The target was a PadR N-terminal domain-containing protein, from a family of DNA-binding transcription regulators. The binder was a nanobody, and its site spanned two target helices, a short stretch of strand and the adjoining loops.

Target sequence: MNTENTKAQMRKGILEFCILSLISKKEMYVSDLMEALKSGALDVVEGTLYPLLTRLKNTELLTYRWEESTGGPPRKYYSITPKGIEFLNELKTTWNQLTDAVNKITNPS

Starting nanobody: QLQLVESGGGLVQAGGSMRLSCAASRNVEIWWMGWHRQAPGKQRELVAKITGDSLDYADSVKGRFTISRDNTKNTVYLQMNSLKVEDTAVYYCAAGGTGGEWGYWGQGTQVTVSS

Modelled complex:
Amino acid sequence: MNTENTKAQMRKGILEFCILSLISKKEMYVSDLMEALKSGALDVVEGTLYPLLTRLKNTELLTYRWEESTGGPPRKYYSITPKGIEFLNELKTTWNQLTDAVNKITNPS
Amino acid sequence: QLQLVESGGGLVQAGGSMRLSCAASRNVEIWWMGWHRQAPGKQRELVAKITGDSLDYADSVKGRFTISRDNTKNTVYLQMNSLKVEDTAVYYCAAGGTGGEWGYWGQGTQVTVSS
């Protein structure tokens, strides 16, 4: 079994949840999002992050607009849609239930 | 699916006060919630919104209207003070995301301010 594939599969759903949660609080540039994820000890590379953002945009959970930046090219500024908020609400409920269940199973006393 | 129901509208004299309520069918803590109004013959306009910890108001209502939220009751309020005849409109509650897209709307409640 490939450990790196297993770790990637475990992280994929968690990363999408974290991305939606962060952007639900305020609109973000990709750089802001990477900093927030790193600060939460969930450091990701661009090669992982951009496909997730593309998927979230294509499923209409996120959208973006181009914004001018001071001293650089325009950057994508991401927002969460009403569909995205609805999905995030479901994920928050599921995550709380899942983490409680997993902790009981993996840390029995 | 999120459902929103407004209440508290009616007839009030100018200078008076009124509180509108928006009951949501589920928790709305992470939603951007807003009150909009549409006067006869006019386009619907945003009056107030609550986004996370931030409150935002149309210039025409600043200092007179207050939006608030009680997450334990899944309810959003609009306290309207010092009402003017120009505030006469159908008031709508709406829920949306950070991009300003309002995805869910209530049916509206009529507010009529008489001189």
């Amino acid at each position: 079994m490939n450990t790196e594939n297993t770790k990637a599969q475990m992280r994929k759903g968690i990363l999408e949840f974290c991305i939606l949660s962060l952007i639900s609080k305020k609109e973000m540039y990709v750089s802001d999002l990477m900093e927030a994820l790193k600060s939460g000890a969930l450091d990701v590379v661009e090669g992982t992050l951009y496909p997730l953002l593309t998927r979230l945009k294509n499923t209409e959970l996120l959208t973006y607009r181009w914004e001018e930046s001071t001293g650089g090219p325009p950057r994508k500024y991401y927002s969460i849609t009403p569909k995205g908020i609805e999905f995030l609400n479901e994920l928050k409920t599921t995550w709380n239930q899942l983490t409680d269940a997993v902790n009981k199973i993996t840390n029995p006393s | 699916q999120l459902q929103l129901v407004e209440s508290g509208g009616g007839l009030v004299q100018a200078g008076g006060s009124m509180r509108l309520s928006c009951a949501a069918s589920r928790n709305v803590e992470i939603w951007w919630m807003g009150w909009h109004r549409q006067a006869p013959g006019k386009q619907r306009e945003l009056v107030a919104k609550i986004t996370g910890d931030s409150l935002d108001y149309a210039d025409s209502v600043k200092g007179r209207f207050t939006i608030s939220r009680d997450n334990t009751k899944n309810t959003v309020y609009l306290q309207m003070n010092s009402l003017k005849v120009e505030d006469t409109a159908v008031y709508y509650c709406a829920a949306g995301g950070t991009g300003g897209e309002w995805g869910y709307w209530g049916q509206g409640t009529q507010v009529t301010v008489s001189s």

Every structure and ranking here was predicted by a computer model, and none was measured. Each variant was made from the best design so far, called the template. Residues are numbered sequentially along each chain, rather than by an antibody scheme, and all mutations are in the nanobody.

## Variant 1: Trp31Tyr

Trp31, in the nanobody's CDR1 loop, lay against Pro82, Ile85 and Glu86 on a target helix. With tyrosine there, the design ranked lower, and the model could not place it reliably. The smaller ring probably covered that surface less well.

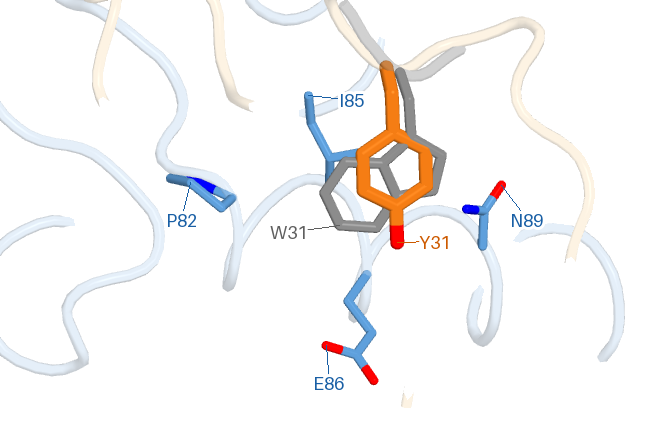
Trp31Tyr beside target Pro82, Ile85, Glu86 and Asn89, with the old side chain gray, the new one orange and target residues blue. Each close-up shows one of several predicted models, with close polar atoms joined by dashes; only those that persist from model to model count as bonds in the text.

## Variant 2: Gly96Val

Gly96 in CDR3 only grazed the target's Pro82 and Ile85. Valine ranked worse and left the binding arrangement uncertain. A branched side chain may not have fitted where glycine had only a hydrogen.

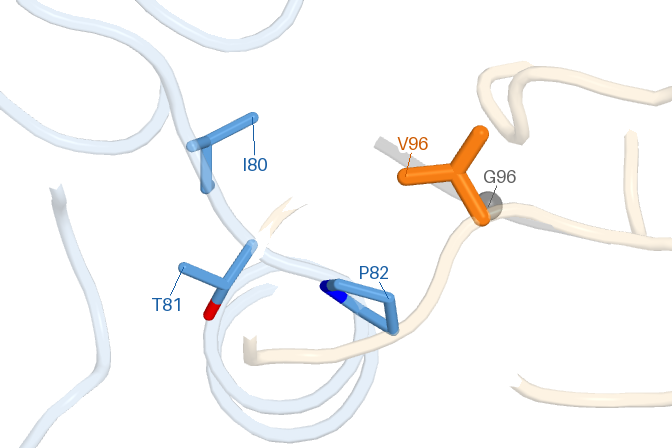
Gly96Val laid onto the template's pose, near target Ile80, Thr81 and Pro82.

## Variant 3: Ile30Ser

Ile30 in CDR1 rested on Ile85, Leu88, Asn89 and Lys92 of the target. Swapping it for serine lowered the ranking, and no dependable complex emerged. Small, polar serine was presumably a poor partner for this largely hydrophobic patch.

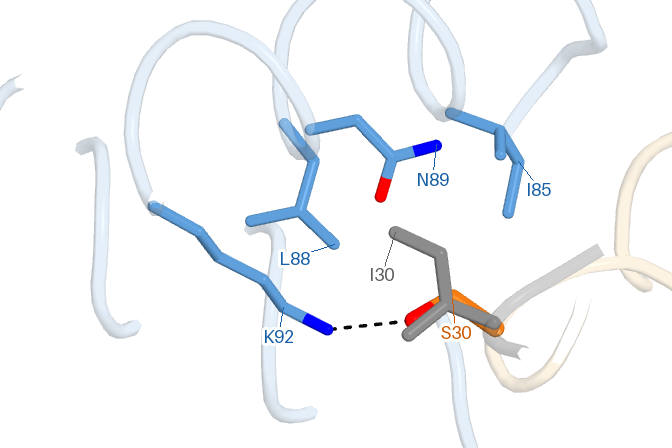
Ile30Ser with target Ile85, Leu88, Asn89 and Lys92.

## Variant 4: Gly96Tyr

Tyrosine replaced Gly96, which had brushed target Pro82 and Ile85. This variant ranked below the template, with no clear placement. Since valine also lost ground, the position may lack room for a bulky side chain or need glycine's flexibility.

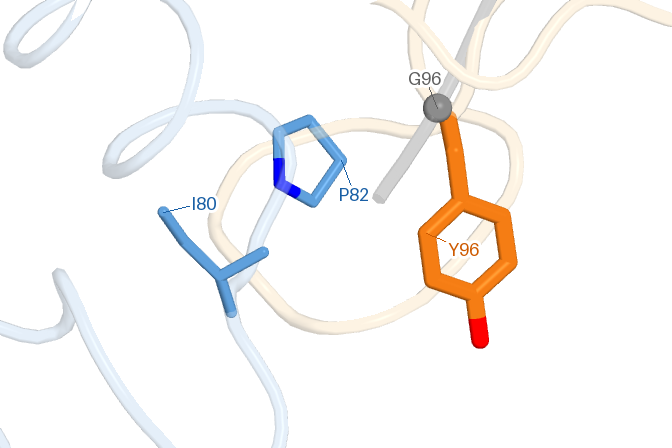
Gly96Tyr overlaid on the template's pose, beside target Ile80 and Pro82.

## Variant 5: Trp31Leu

Leucine took the place of Trp31 and its broad contact with target Pro82, Ile85 and Glu86. The result ranked worse, and its interface was too uncertain to read. Hydrophobic character alone apparently could not replace the large, flat indole ring.

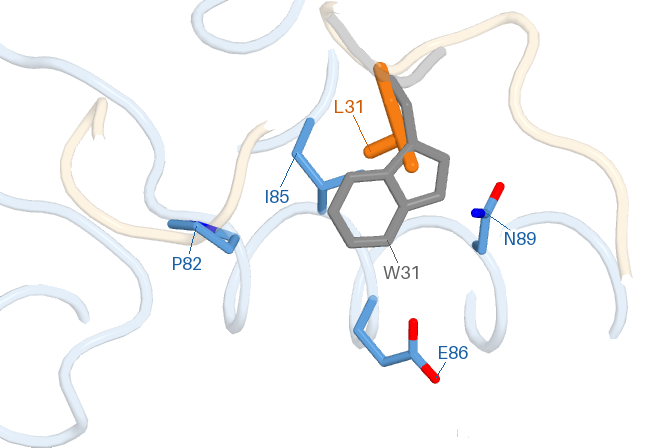
Trp31Leu laid onto the template's pose, with target Pro82, Ile85, Glu86 and Asn89.

## Variant 6: Arg26Asn

Arg26 in CDR1 formed a salt bridge with the target's Glu86. Asparagine ranked lower, and the model did not settle on a complex. Being shorter and neutral, it likely gave up a useful attraction to the glutamate.

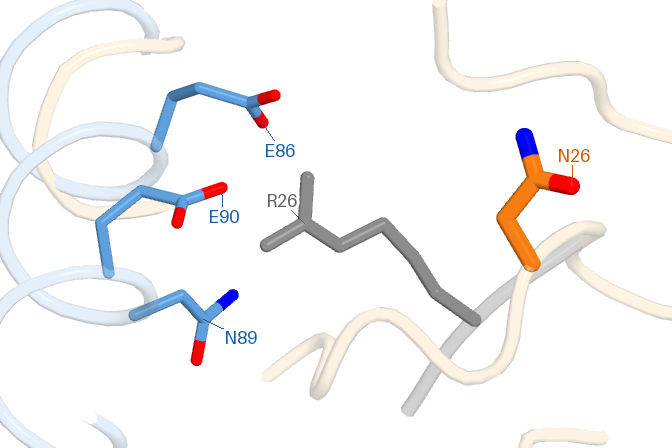
Arg26Asn superimposed on the template's pose, near target Glu86, Asn89 and Glu90.

## Variant 7: Gly99Tyr

Gly99 in CDR3 made glancing contact with target Glu27, Ser79 and Ile80. Putting tyrosine there gave a worse ranking and an unreliable placement. The ring may have crowded the target's strand or distorted the nanobody's loop. The starting design remained the template.

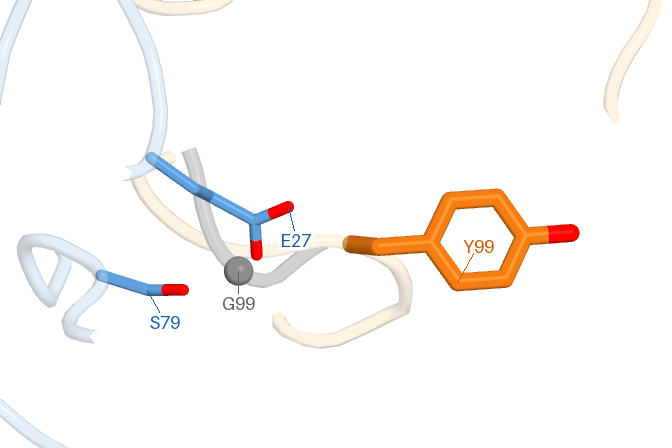
Gly99Tyr next to target Glu27 and Ser79.

## Variant 8: Thr98Ser

Thr98 in CDR3 hydrogen-bonded to the backbone of target Ile23 and Ile80, and its own backbone also bonded to that of Ile80. It lay against the target's Ser24, Lys26 and Ile80 as well. With serine, the design ranked far better and became the template.

Ser98 kept the hydrogen bonds and the Lys26 contact but no longer pressed against Ser24 or Ile80. Serine is threonine without a methyl group, so the hydroxyl probably reached the same partners with less crowding.

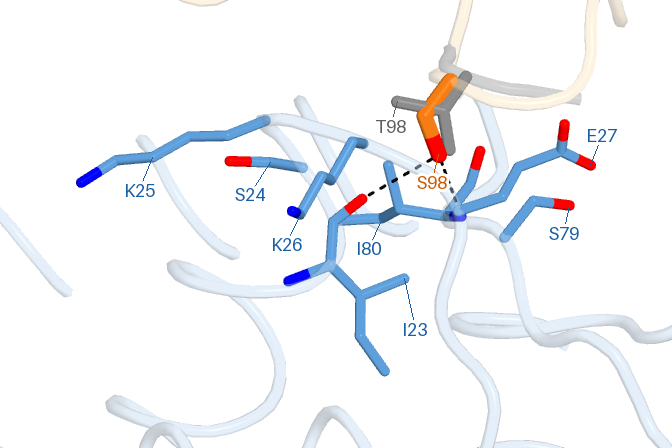
Thr98Ser among target Ile23, Ser24, Lys25, Lys26, Glu27, Ser79 and Ile80.

## Variant 9: Ile30Phe

In the new template, Ile30 touched target Ile85, Leu88 and Asn89. Phenylalanine ranked lower, so isoleucine stayed. The ring met Leu88 and Lys92 but lost Ile85 and Asn89, seemingly a poor trade in this version of the loop.

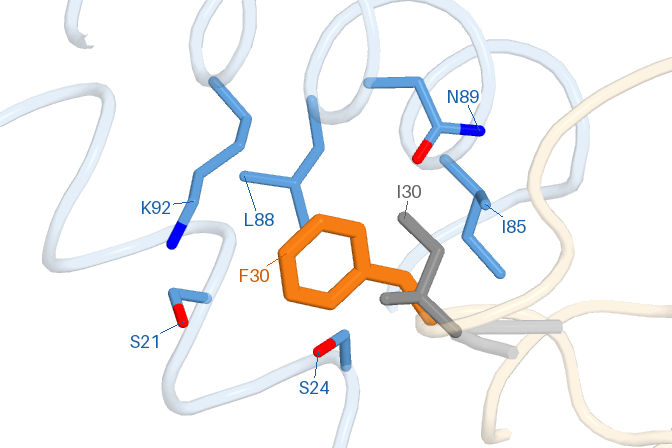
Ile30Phe with target Ser21, Ser24, Ile85, Leu88, Asn89 and Lys92.

## Variant 10: Gly97Ile

Gly97 in CDR3 skimmed the target's Ile80, Thr81, Pro82 and Ile85. The isoleucine variant ranked far worse and could not be positioned with confidence. Added bulk here could have pushed the loop away, taking neighboring Ser98 with it.

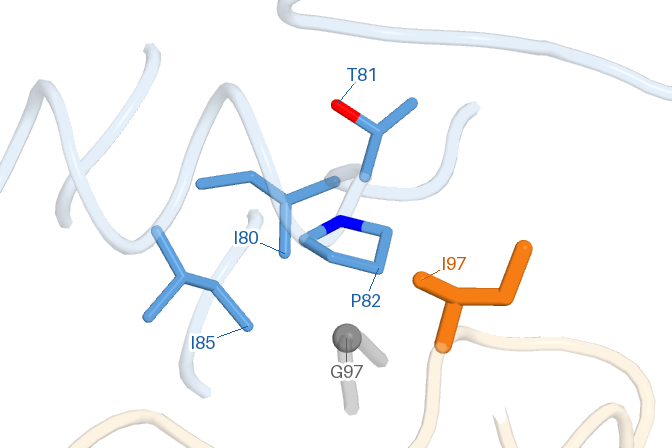
Gly97Ile beside target Ile80, Thr81, Pro82 and Ile85.

## Variant 11: Ser98Val

Valine replaced Ser98, which had bonded to the backbone of target Ile23 and Ile80 and touched Lys26. It ranked far lower, without a trustworthy complex. Valine has threonine's branched shape but no hydroxyl, so it probably restored the crowding while removing the side-chain hydrogen bonds.

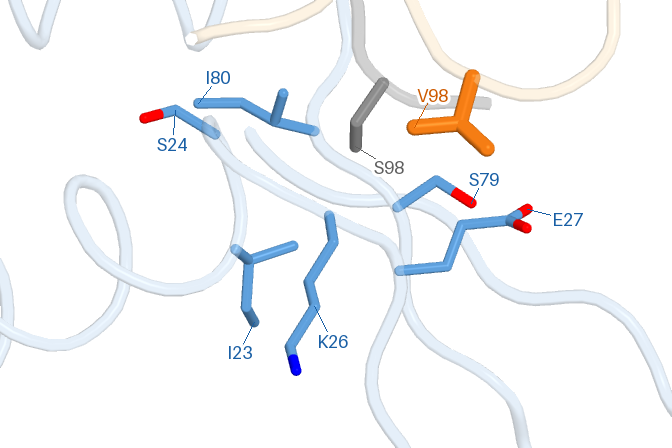
Ser98Val among target Ile23, Ser24, Lys26, Glu27, Ser79 and Ile80.

## Variant 12: Trp32Ala

Trp32 in CDR1 made a hydrogen bond to the backbone of target Ser24. Trimmed to alanine at this position, the nanobody ranked higher, and the mutation joined Thr98Ser in the template.

Ala32 had no consistent contact with the target, and the nanobody's Tyr104 stopped leaning on target Glu86. These losses do not explain the gain, though removing a bulky ring may have let nearby residues settle more comfortably.

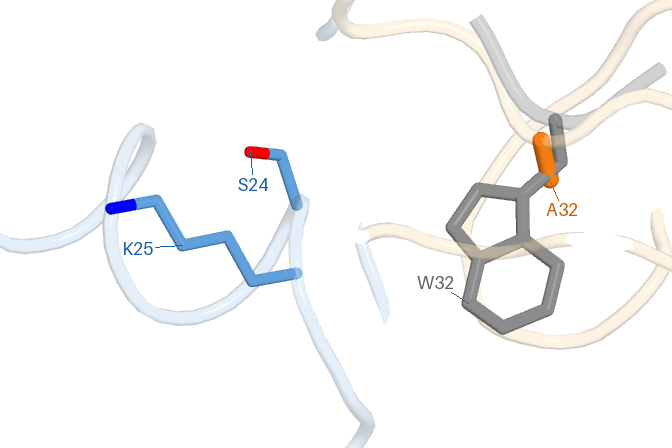
Trp32Ala near target Ser24 and Lys25.

## Variant 13: Trp31Phe

Trp31, still covering target Pro82, Ile85 and Glu86, was changed to phenylalanine. The variant ranked worse. Phe31 retained only Ile85, while elsewhere the nanobody's Ile30 reached target Lys92 and its Thr51 reached target Lys25. Those additions apparently did not make up for the smaller ring's reduced coverage.

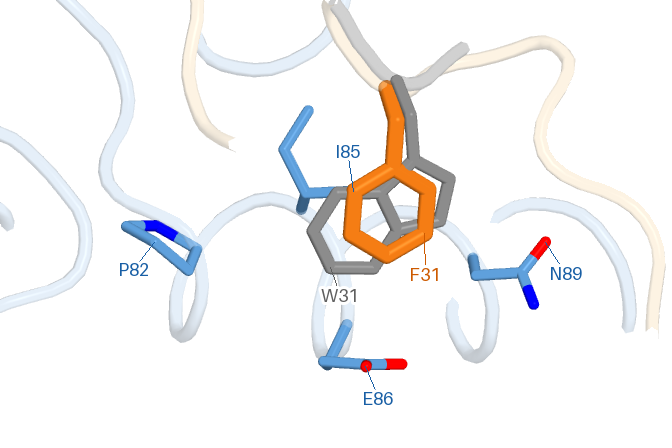
Trp31Phe with target Pro82, Ile85, Glu86 and Asn89.

## Variant 14: Gly97Met

Methionine went in at Gly97, which had lightly touched target Ile80, Thr81, Pro82 and Ile85. This ranked far below the template, and its placement was doubtful. A flexible side chain fared as poorly as branched isoleucine, suggesting that the loop needed glycine's small size or backbone freedom.

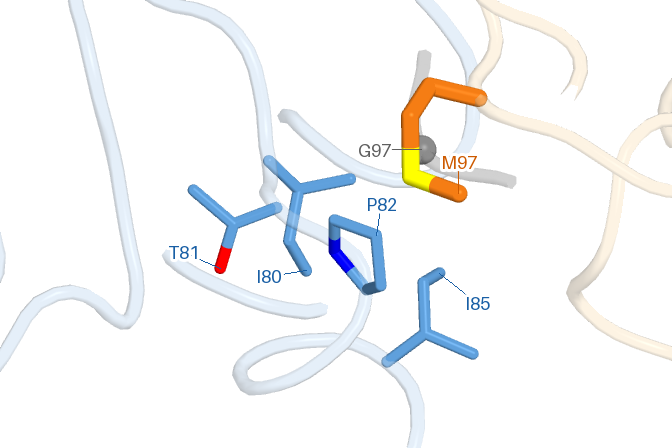
Gly97Met beside target Ile80, Thr81, Pro82 and Ile85.

## Variant 15: Trp31His

Histidine was substituted for Trp31 over the target's Pro82, Ile85 and Glu86. The design ranked far worse, and no convincing interface was predicted. The smaller, more polar ring was probably ill suited to the nonpolar surfaces of proline and isoleucine.

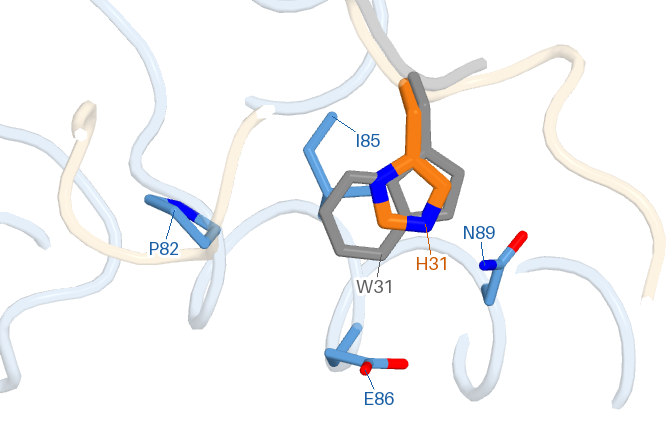
Trp31His laid onto the template's pose, with target Pro82, Ile85, Glu86 and Asn89.

## Variant 16: Trp31Tyr

Tyrosine again replaced Trp31 against target Pro82, Ile85 and Glu86, now in a template carrying Thr98Ser + Trp32Ala. It ranked far lower. Tyr31 touched Ile85 and hydrogen-bonded to Glu86 but lost Pro82. The new bond seemed a poor substitute for tryptophan's broad packing.

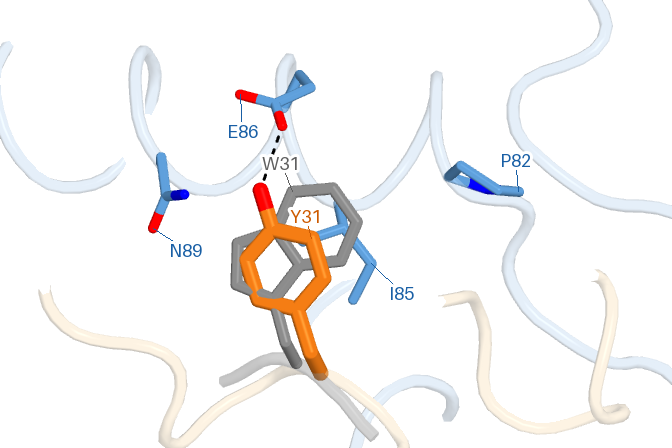
Trp31Tyr near target Pro82, Ile85, Glu86 and Asn89.

## Variant 17: Ile30Phe

Ile30, in contact with target Ile85, Leu88 and Asn89, became phenylalanine in the Thr98Ser + Trp32Ala template. This time the mutation ranked better and was kept.

Phe30 lay against target Ser24, Leu88 and Lys92, spanning the two helices. The nanobody's Glu29 gained a salt bridge with target Lys92, while Ser98 lost contact with target Lys26. Only Trp32Ala distinguished this design from variant 9, so removing that tryptophan may have opened space for the ring near Ser24.

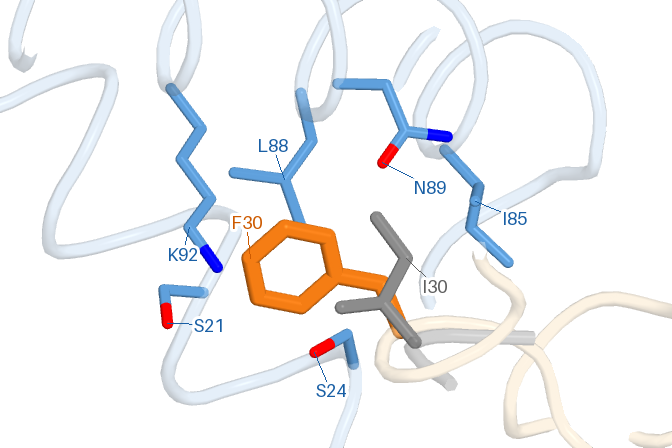
Ile30Phe among target Ser21, Ser24, Ile85, Leu88, Asn89 and Lys92.

## What the predictions favored

The best design carried Ile30Phe + Trp32Ala + Thr98Ser. It ranked far better than the start, and its interface was predicted with confidence.

Final nanobody: QLQLVESGGGLVQAGGSMRLSCAASRNVEFWAMGWHRQAPGKQRELVAKITGDSLDYADSVKGRFTISRDNTKNTVYLQMNSLKVEDTAVYYCAAGGSGGEWGYWGQGTQVTVSS

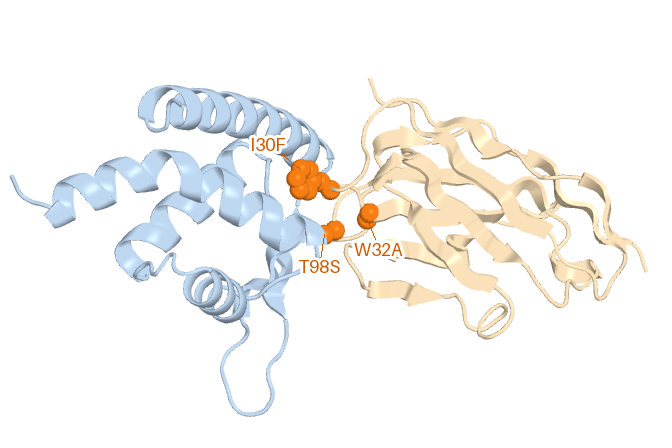
The whole final complex, with the target pale blue, the nanobody pale orange and the side chains that differ from the start as orange spheres.

In CDR1, the predictions favored broad hydrophobic coverage of the target's helices. Tryptophan at position 31, over target Pro82, Ile85 and Glu86, outranked tyrosine, phenylalanine, histidine and leucine. Position 30 favored a sizable hydrophobic residue: isoleucine when position 32 was tryptophan, and phenylalanine once it was the preferred alanine. Complementary charges flanked this patch, with Arg26 pairing with target Glu86 and Glu29 with target Lys92, though only the arginine was tested by mutation.

In CDR3, the predictions favored a compact hydroxyl side chain at position 98, with serine bonding to the backbone of target Ile23 and Ile80. The nanobody's Glu101 touched target Pro82 and its Tyr104 hydrogen-bonded to target Glu86, but neither was varied. The changes to avoid, by these predictions, were shrinking Trp31, making position 30 small and polar, losing the charge of Arg26, branching at position 98, and adding bulk at Gly96, Gly97 or Gly99.